The target is the serine/threonine-protein kinase RsbW from Azospirillaceae.

Target sequence: MAEIVLVLDSRLQEIAPLADRVDEFCGSYDLPPQFAFQFNICLEEVLTNIIQHGLGGRAGRAITVRVALEGPLVTAEVVDDAPAFDPLAFEEPDIDAELDEREIGGLGVHLLRGMMDEVSYARISGHNRLRFSKRLPD

Starting minibinder: MSAEELRELIPIFLDTFEEVVPNFLRRNPHGDPEVKARFIILLGPRLLEKFPKLVERQRRRRARRRRRR

Folding the sequences together gives this model.
């Protein structure tokens, strides 16, 4: 089992260094090139939602990101102490609302579920835990 | 961006798109096909927003690999 664990401040500026670390992790284990791309898209969507939606844009809260390779499975886990919010509970948005398609709230969830093989959420001891994983080919 | 870089990155984008669309359709088996088509069209621009970052990351990965040799 190989892993990286980062504890981030709740600031959007933390996302770019995290993405660099994920690129390094995927490169070190020669993972398919799309893995770094896809995990970083998912992490950016998840972290942006936590920081802006869950924490109201306020810095000073810790967000823990773990990325691990266990056998054929690459797993990311994001833990935060924002109010309970299950991003997987969003339904597909009704796009008859033509006023602002850019703000369709469920798009990030469909990217996550579209790219990942497993996605799960739990509320544990005052923390949100979102976990998503992708299986390596062969 | 060079032609070489583009040749390396387009497959990553296409592989991602080819995974997202069928998975979306599988998870949403009901509903108006026109609504589904519109949603799929919105996915493309969302993925393309990440393309400049992908190019920069690939340049850094290639530079690191050259130095390790």
């Amino acid at each position: 089992m190989a892993e990286i664990v980062l504890v981030l401040d709740s600031r959007l500026q933390e996302i770019a260094p995290l993405a660099d670390r994920v690129d390094e992790f995927c490169g070190s284990y020669d993972l398919p090139p799309q893995f770094a791309f896809q995990f970083n898209i998912c992490l950016e969507e998840v972290l942006t939602n936590i920081i802006q939606h869950g924490l109201g844009g306020r810095a000073g809260r810790a967000i823990t990101v773990r990325v691990a390779l266990e056998g054929p499975l690459v797993t990311a886990e994001v833990v935060d102490d924002a109010p309970a919010f299950d991003p997987l509970a969003f339904e597909e948005p009704d796009i008859d609302a033509e006023l602002d398609e850019r703000e369709i709230g469920g798009l990030g969830v469909h990217l996550l579920r579209g790219m990942m093989d497993e996605v799960s959420y739990a509320r544990i001891s005052g923390h949100n835990r979102l976990r998503f994983s992708k299986r390596l080919p062969d | 961006m060079s032609a070489e870089e583009l040749r390396e990155l387009i497959p990553i984008f296409l592989d991602t798109f080819e995974e997202v669309v069928p998975n979306f359709l599988r998870r949403n088996p009901h509903g108006d096909p026109e609504v589904k088509a519109r949603f799929i069209i919105l996915l493309g621009p969302r993925l393309l927003e990440k393309f400049p970052k992908l190019v920069e990351r690939q340049r850094r990965r290639r530079a690191r690999r050259r130095r390790r040799r």

Every structure here, and every verdict on whether a mutation helps or hurts binding, is computed rather than measured.

## Round 1: Asn23Leu

What would you expect from Asn23Leu in the binder?

Prediction: Weaker binding than the starting design. Asn23 hydrogen-bonds to the backbone of the target's Gly114, while the leucine variant has no reliable pose. A small polar side chain may suit this exposed backbone better.

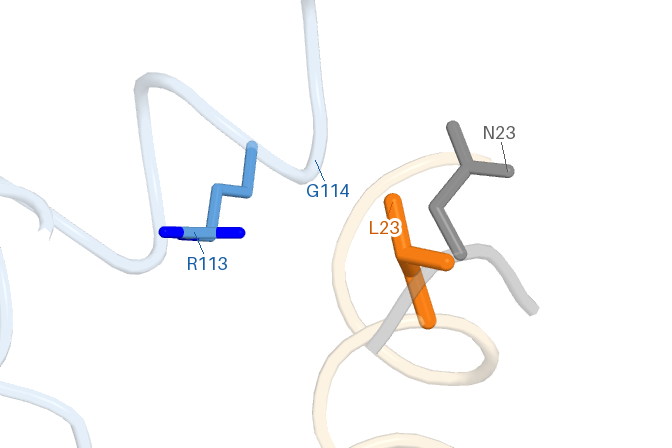
Asn23Leu beside Arg113 and Gly114, with the old side chain gray, the new one orange and target residues blue. These views use one predicted model apiece and draw its polar contacts as dashes; the text goes by what most predictions agree on, which may be fewer bonds.

## Round 2: Arg46Lys and Arg60Met

Could Arg46Lys with Arg60Met weaken the interaction?

Prediction: Unlikely; it should stay similar. Lysine preserves arginine's salt bridge to the target's Glu45 and its packing against Leu107 and Leu111. Methionine gives up a bridge to the target's Asp20, which seems dispensable. Neither mutation is kept.

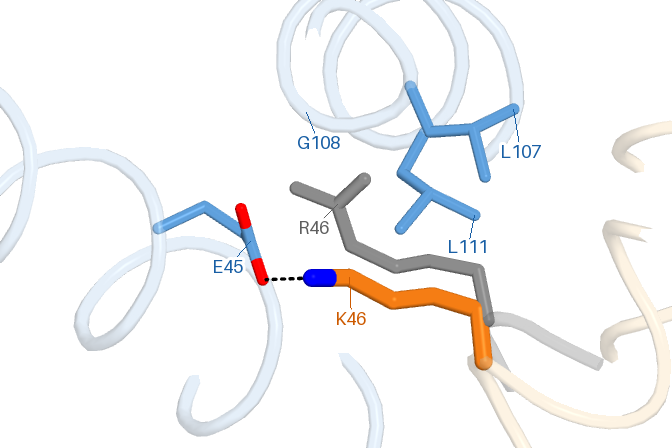
Arg46Lys with the target's Glu45, Leu107 and Leu111.

## Round 3: Lys50His

Does Lys50His do anything to binding?

Prediction: Yes, it strengthens it. Both side chains lie against the target's Phe37 and Ile41, but histidine trades a salt bridge with Glu44 for packing there and a hydrogen bond to Glu45. Its polar ring plausibly suits this border between greasy and acidic surface. This becomes the best design so far.

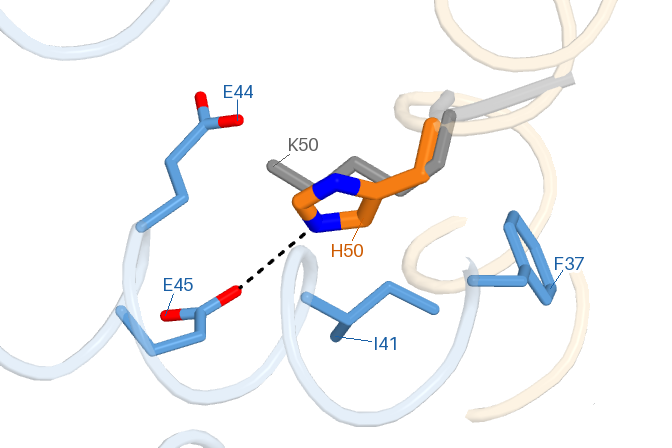
Lys50His among the target's Phe37, Ile41, Glu44 and Glu45.

## Round 4: Asn28Phe and Phe39Tyr

What happens if we add Asn28Phe and Phe39Tyr?

Prediction: Expect stronger binding. Loop position 28, previously without a steady contact, now rests against the target's Glu92, Pro93 and His110. Tyr39 retains phenylalanine's packing on the target's Leu107 and His110, touches Pro93 and hydrogen-bonds to the Asp94 backbone. Either could explain the gain, and both carry forward.

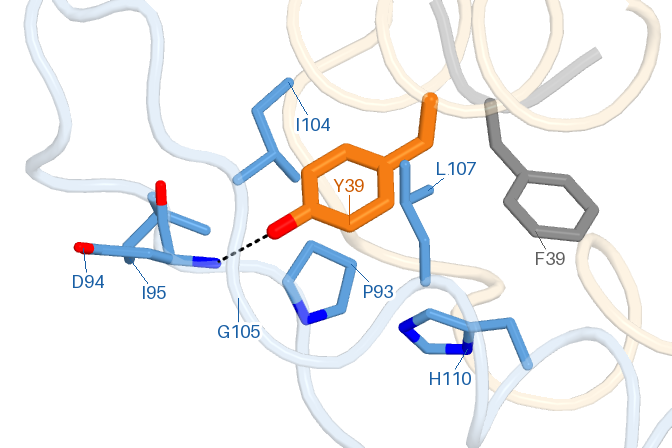
Phe39Tyr near the target's Pro93, Asp94, Leu107 and His110.

## Round 5: Glu19Arg

Could Glu19Arg weaken the best design so far?

Prediction: Yes, probably by a lot. Glu19, on the first helix, pairs with the target's Lys134. Arginine reaches the target's Asp117 and Gly114 backbone instead, but puts a positive charge near Lys134, and repulsion likely outweighs the new bonds.

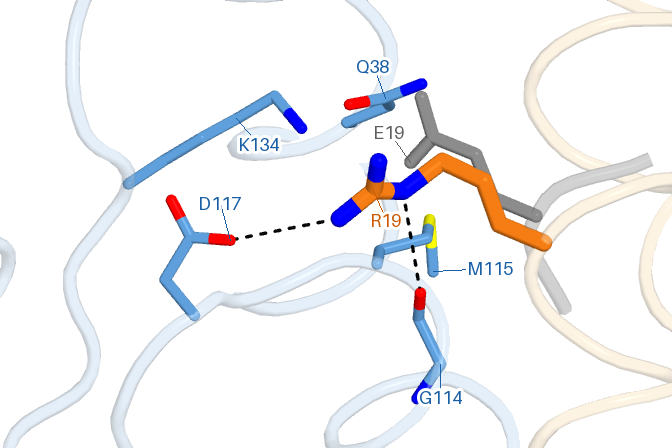
Glu19Arg with the target's Gly114, Asp117 and Lys134.

## Round 6: Lys53Tyr

Does Lys53Tyr affect binding?

Prediction: Yes, it weakens it sharply. Lys53, on the second helix, forms a salt bridge with the target's Glu44. Tyrosine touches the target's Ala19 instead, apparently a poor exchange for the charge pair, and the binder's Phe13 and His50 lose contact with Phe37.

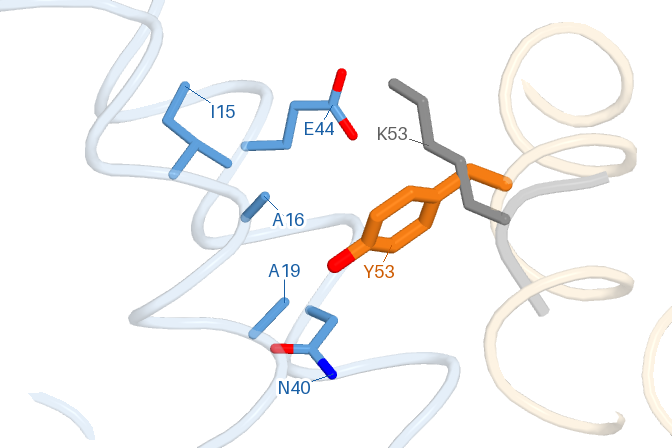
Lys53Tyr near the target's Ala19 and Glu44.

## Round 7: Val35Trp and Leu43Glu

What would you expect from Val35Trp with Leu43Glu?

Prediction: Much weaker binding. Val35 sits against the target's Ile95, and Leu43 against Leu107 and Leu111. The variant has no dependable pose, perhaps because of tryptophan's bulk, glutamate's charge on a greasy patch, or both.

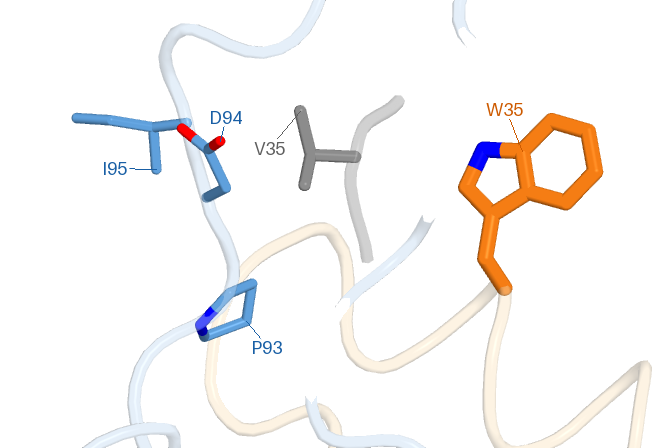
Val35Trp, overlaid on the earlier pose, beside the target's Pro93, Asp94 and Ile95.

## Round 8: Leu43Arg

Could Leu43Arg alone weaken the interaction?

Prediction: Yes, likely severely. Again no convincing pose emerges. Together with round 7, this suggests that the target's Leu107 and Leu111 need a hydrophobic partner here, rather than a charge of either sign.

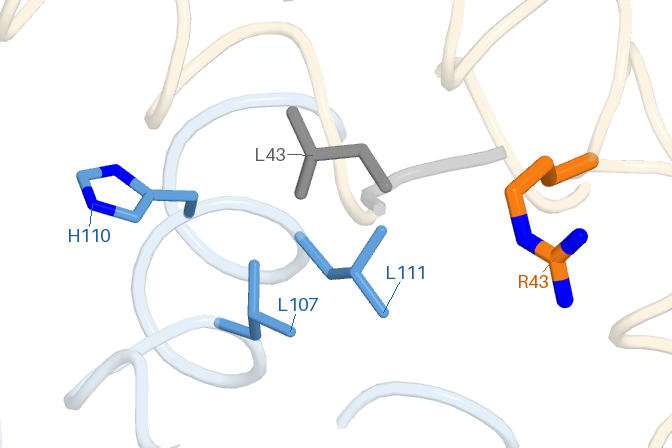
Leu43Arg, overlaid on the earlier pose, near the target's Leu107, His110 and Leu111.

## Round 9: Arg46Thr and His50Leu

Do Arg46Thr and His50Leu change binding?

Prediction: Yes, they weaken it greatly, leaving the pose uncertain. Both original residues bond to the target's Glu45. Threonine is short and uncharged, and leucine's side chain cannot hydrogen-bond, so that acid may be left without a partner.

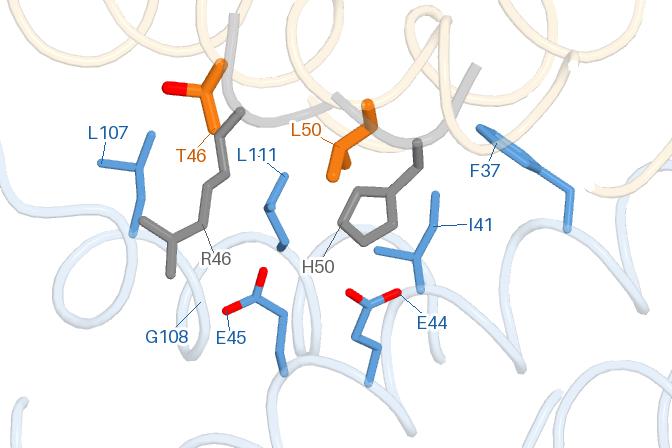
Arg46Thr and His50Leu around the target's Ile41, Glu44, Glu45 and Leu111.

## Round 10: Val20Ser and Tyr39Leu

What should we expect from Val20Ser with Tyr39Leu?

Prediction: Far weaker binding, with no trustworthy pose. Serine shrinks the hydrophobic surface facing the target's Leu111 and Gly114. Leucine removes the ring that meets Pro93 and His110, along with the hydroxyl bonded to Asp94. Either loss could be responsible.

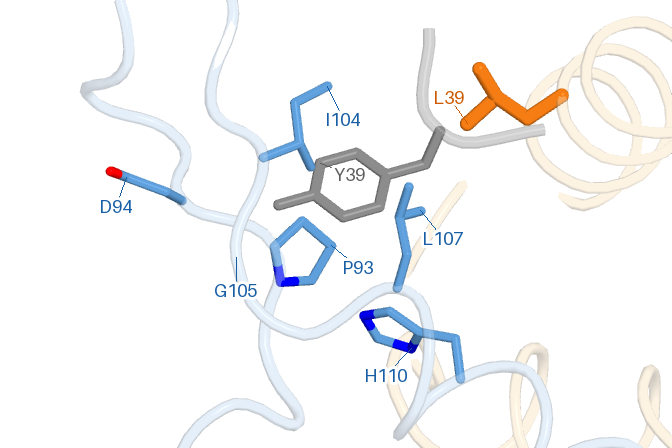
Tyr39Leu, overlaid on the earlier pose, near the target's Pro93, Asp94 and His110.

## Round 11: Phe28Leu and Lys53Glu

Could Phe28Leu with Lys53Glu weaken binding?

Prediction: Yes, probably drastically. The model cannot place this binder with confidence. Position 28 loses its ring against the target's Pro93 and His110, while Glu53 would face a like charge in its former partner, Glu44. Their effects cannot be separated.

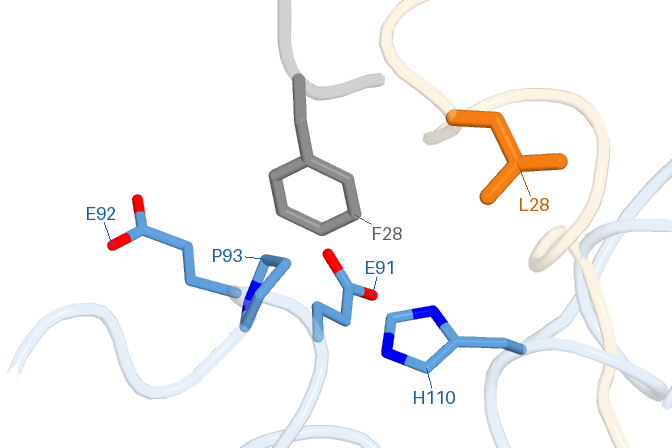
Phe28Leu, overlaid on the earlier pose, beside the target's Glu92, Pro93 and His110.

## Round 12: His50Asn and Arg64Asn

Do His50Asn and Arg64Asn make a difference?

Prediction: Yes, binding becomes much weaker. Asn50 still touches the target's Phe37 and Ile41 but misses Glu44 and Glu45, while Asn64 loses arginine's salt bridge to Asp23. The combined loss of contact with these acids may explain the drop.

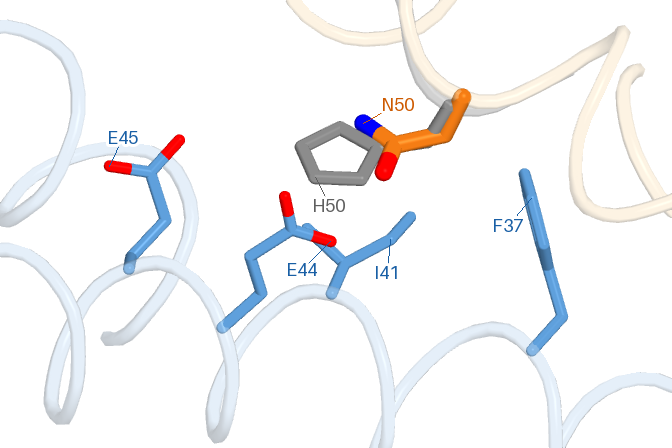
His50Asn among the target's Phe37, Ile41, Glu44 and Glu45.

## Round 13: Val20Leu and Leu42Phe

What would Val20Leu with Leu42Phe do?

Prediction: Expect weaker binding. Leu20 adds contact with the target's Met115, and Phe42 with Leu99, yet the binder's Leu43 lifts away from Leu107 and Leu111. The extra bulk may prop the surfaces apart.

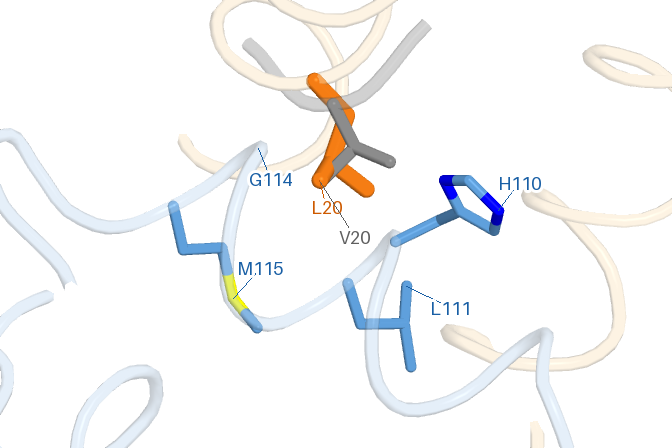
Val20Leu near the target's Leu111, Gly114 and Met115.

## Round 14: Glu34Tyr

Could Glu34Tyr weaken the interaction?

Prediction: Yes, likely by a wide margin. Neither residue steadily touches the target, so direct contacts don't explain it. The pose shifts, and the binder's Arg27, Leu42 and Arg64 lose contacts with His110, Leu107 and Asp23, respectively.

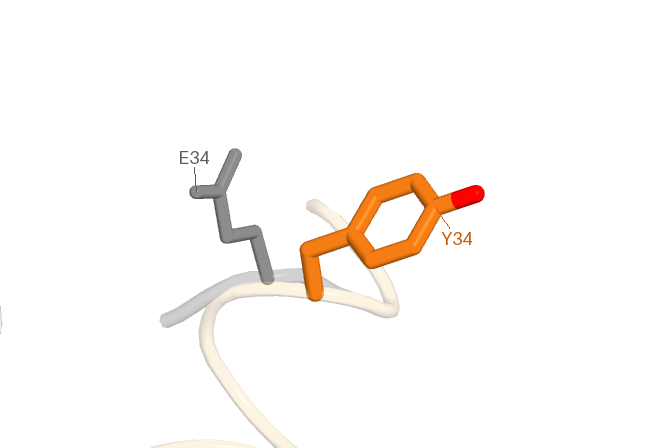
Glu34Tyr, with the old binder overlaid on the new pose and no target residue close enough to draw.

## Round 15: Gly31Ala and Leu54Phe

Do Gly31Ala and Leu54Phe alter binding?

Prediction: Yes, they strengthen it. Loop position 31 makes no steady target contact before or after. Phe54 takes over leucine's place against the target's Phe37, the binder's Phe51 joins it, and His50 gains a hydrogen bond to Glu44. Aromatic packing may help, as may a stiffer loop. Both mutations enter the best design so far.

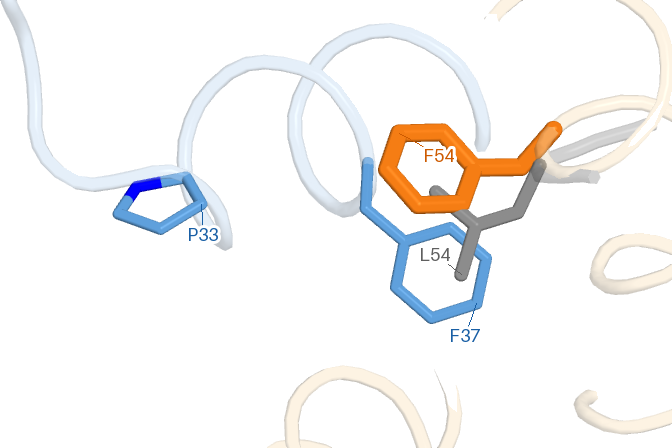
Leu54Phe beside the target's Pro33 and Phe37.

## Round 16: Val20Ile and Asn23Asp

What would you expect from Val20Ile with Asn23Asp?

Prediction: Roughly unchanged binding. Ile20 keeps valine's contacts with the target's Gly114 and Met115 and adds Leu111. Asp23 stays against Gly114 without the hydrogen bond, suggesting that bond is not essential. Neither mutation is kept.

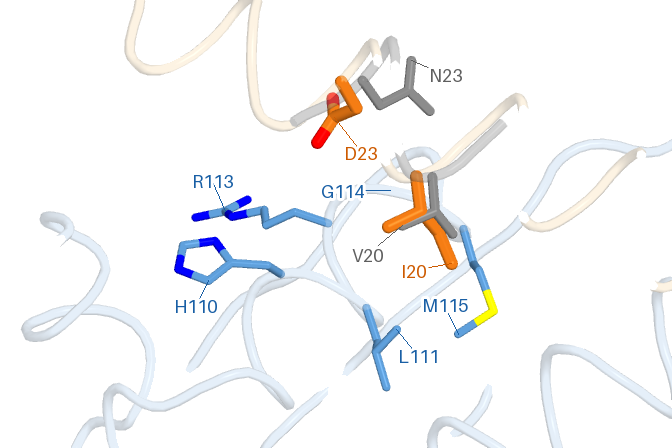
Val20Ile and Asn23Asp near the target's Leu111, Gly114 and Met115.

## Round 17: Phe13Trp and Phe54Val

Could Phe13Trp with Phe54Val weaken binding?

Prediction: Yes, probably substantially. Both phenylalanines press against the target's Phe37. Trp13 only grazes it, the smaller Val54 stays in contact, and the binder's Leu47 moves off it. The pair likely loosens this hydrophobic cluster.

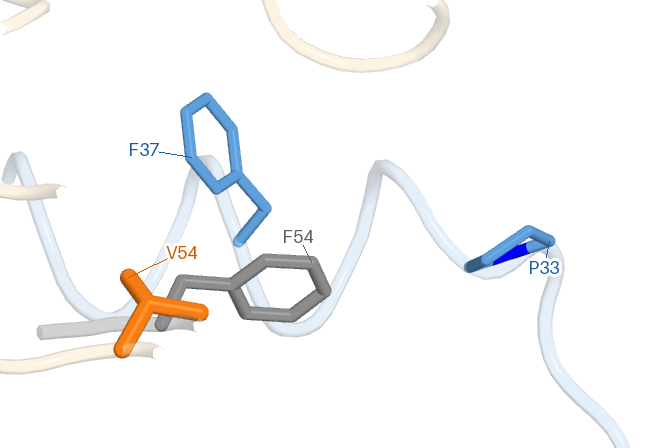
Phe54Val beside the target's Pro33 and Phe37.

## What the predictions favor

The best design overall comes from round 15 and carries Asn28Phe, Gly31Ala, Phe39Tyr, Lys50His and Leu54Phe. It is predicted to bind far better than the start, with a confidently modelled interface.

Final minibinder: MSAEELRELIPIFLDTFEEVVPNFLRRFPHADPEVKARYIILLGPRLLEHFPKFVERQRRRRARRRRRR

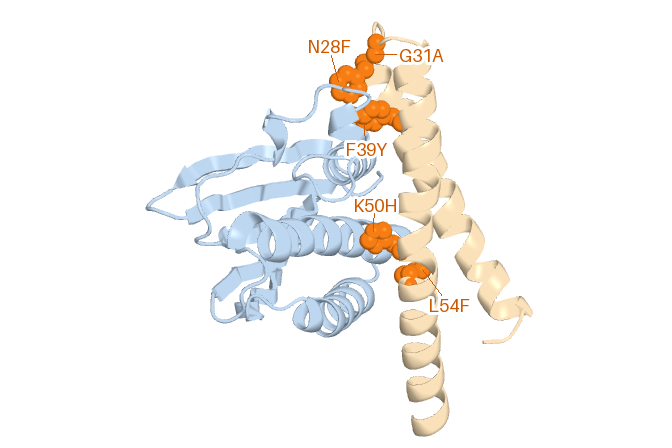
The final complex, with the target pale blue, the binder pale orange and the mutated side chains as orange spheres.

The predictions favor hydrophobic cover for the target's Phe37, supplied by the binder's Ile12, Phe13, Leu47, Phe51 and Phe54, and for its Leu107 and Leu111, where Leu43 sits. Aromatic rings at binder positions 28 and 39 suit the target's Pro93 and His110, though they were only changed alongside other residues. Valine or isoleucine fits position 20, and a small polar residue fits position 23.

Around these patches, the models prefer matched polar partners: a positive side chain at binder position 46 for the target's Glu45, histidine at 50 for Glu44 and Glu45, lysine at 53 for Glu44, and glutamate at 19 for Lys134.

They argue against a charge at position 43, like charges facing each other, leaving Glu44 or Glu45 unpaired, and enlarging positions 20 and 42 together. They also disfavor tyrosine at position 34, even though it makes no steady contact with the target.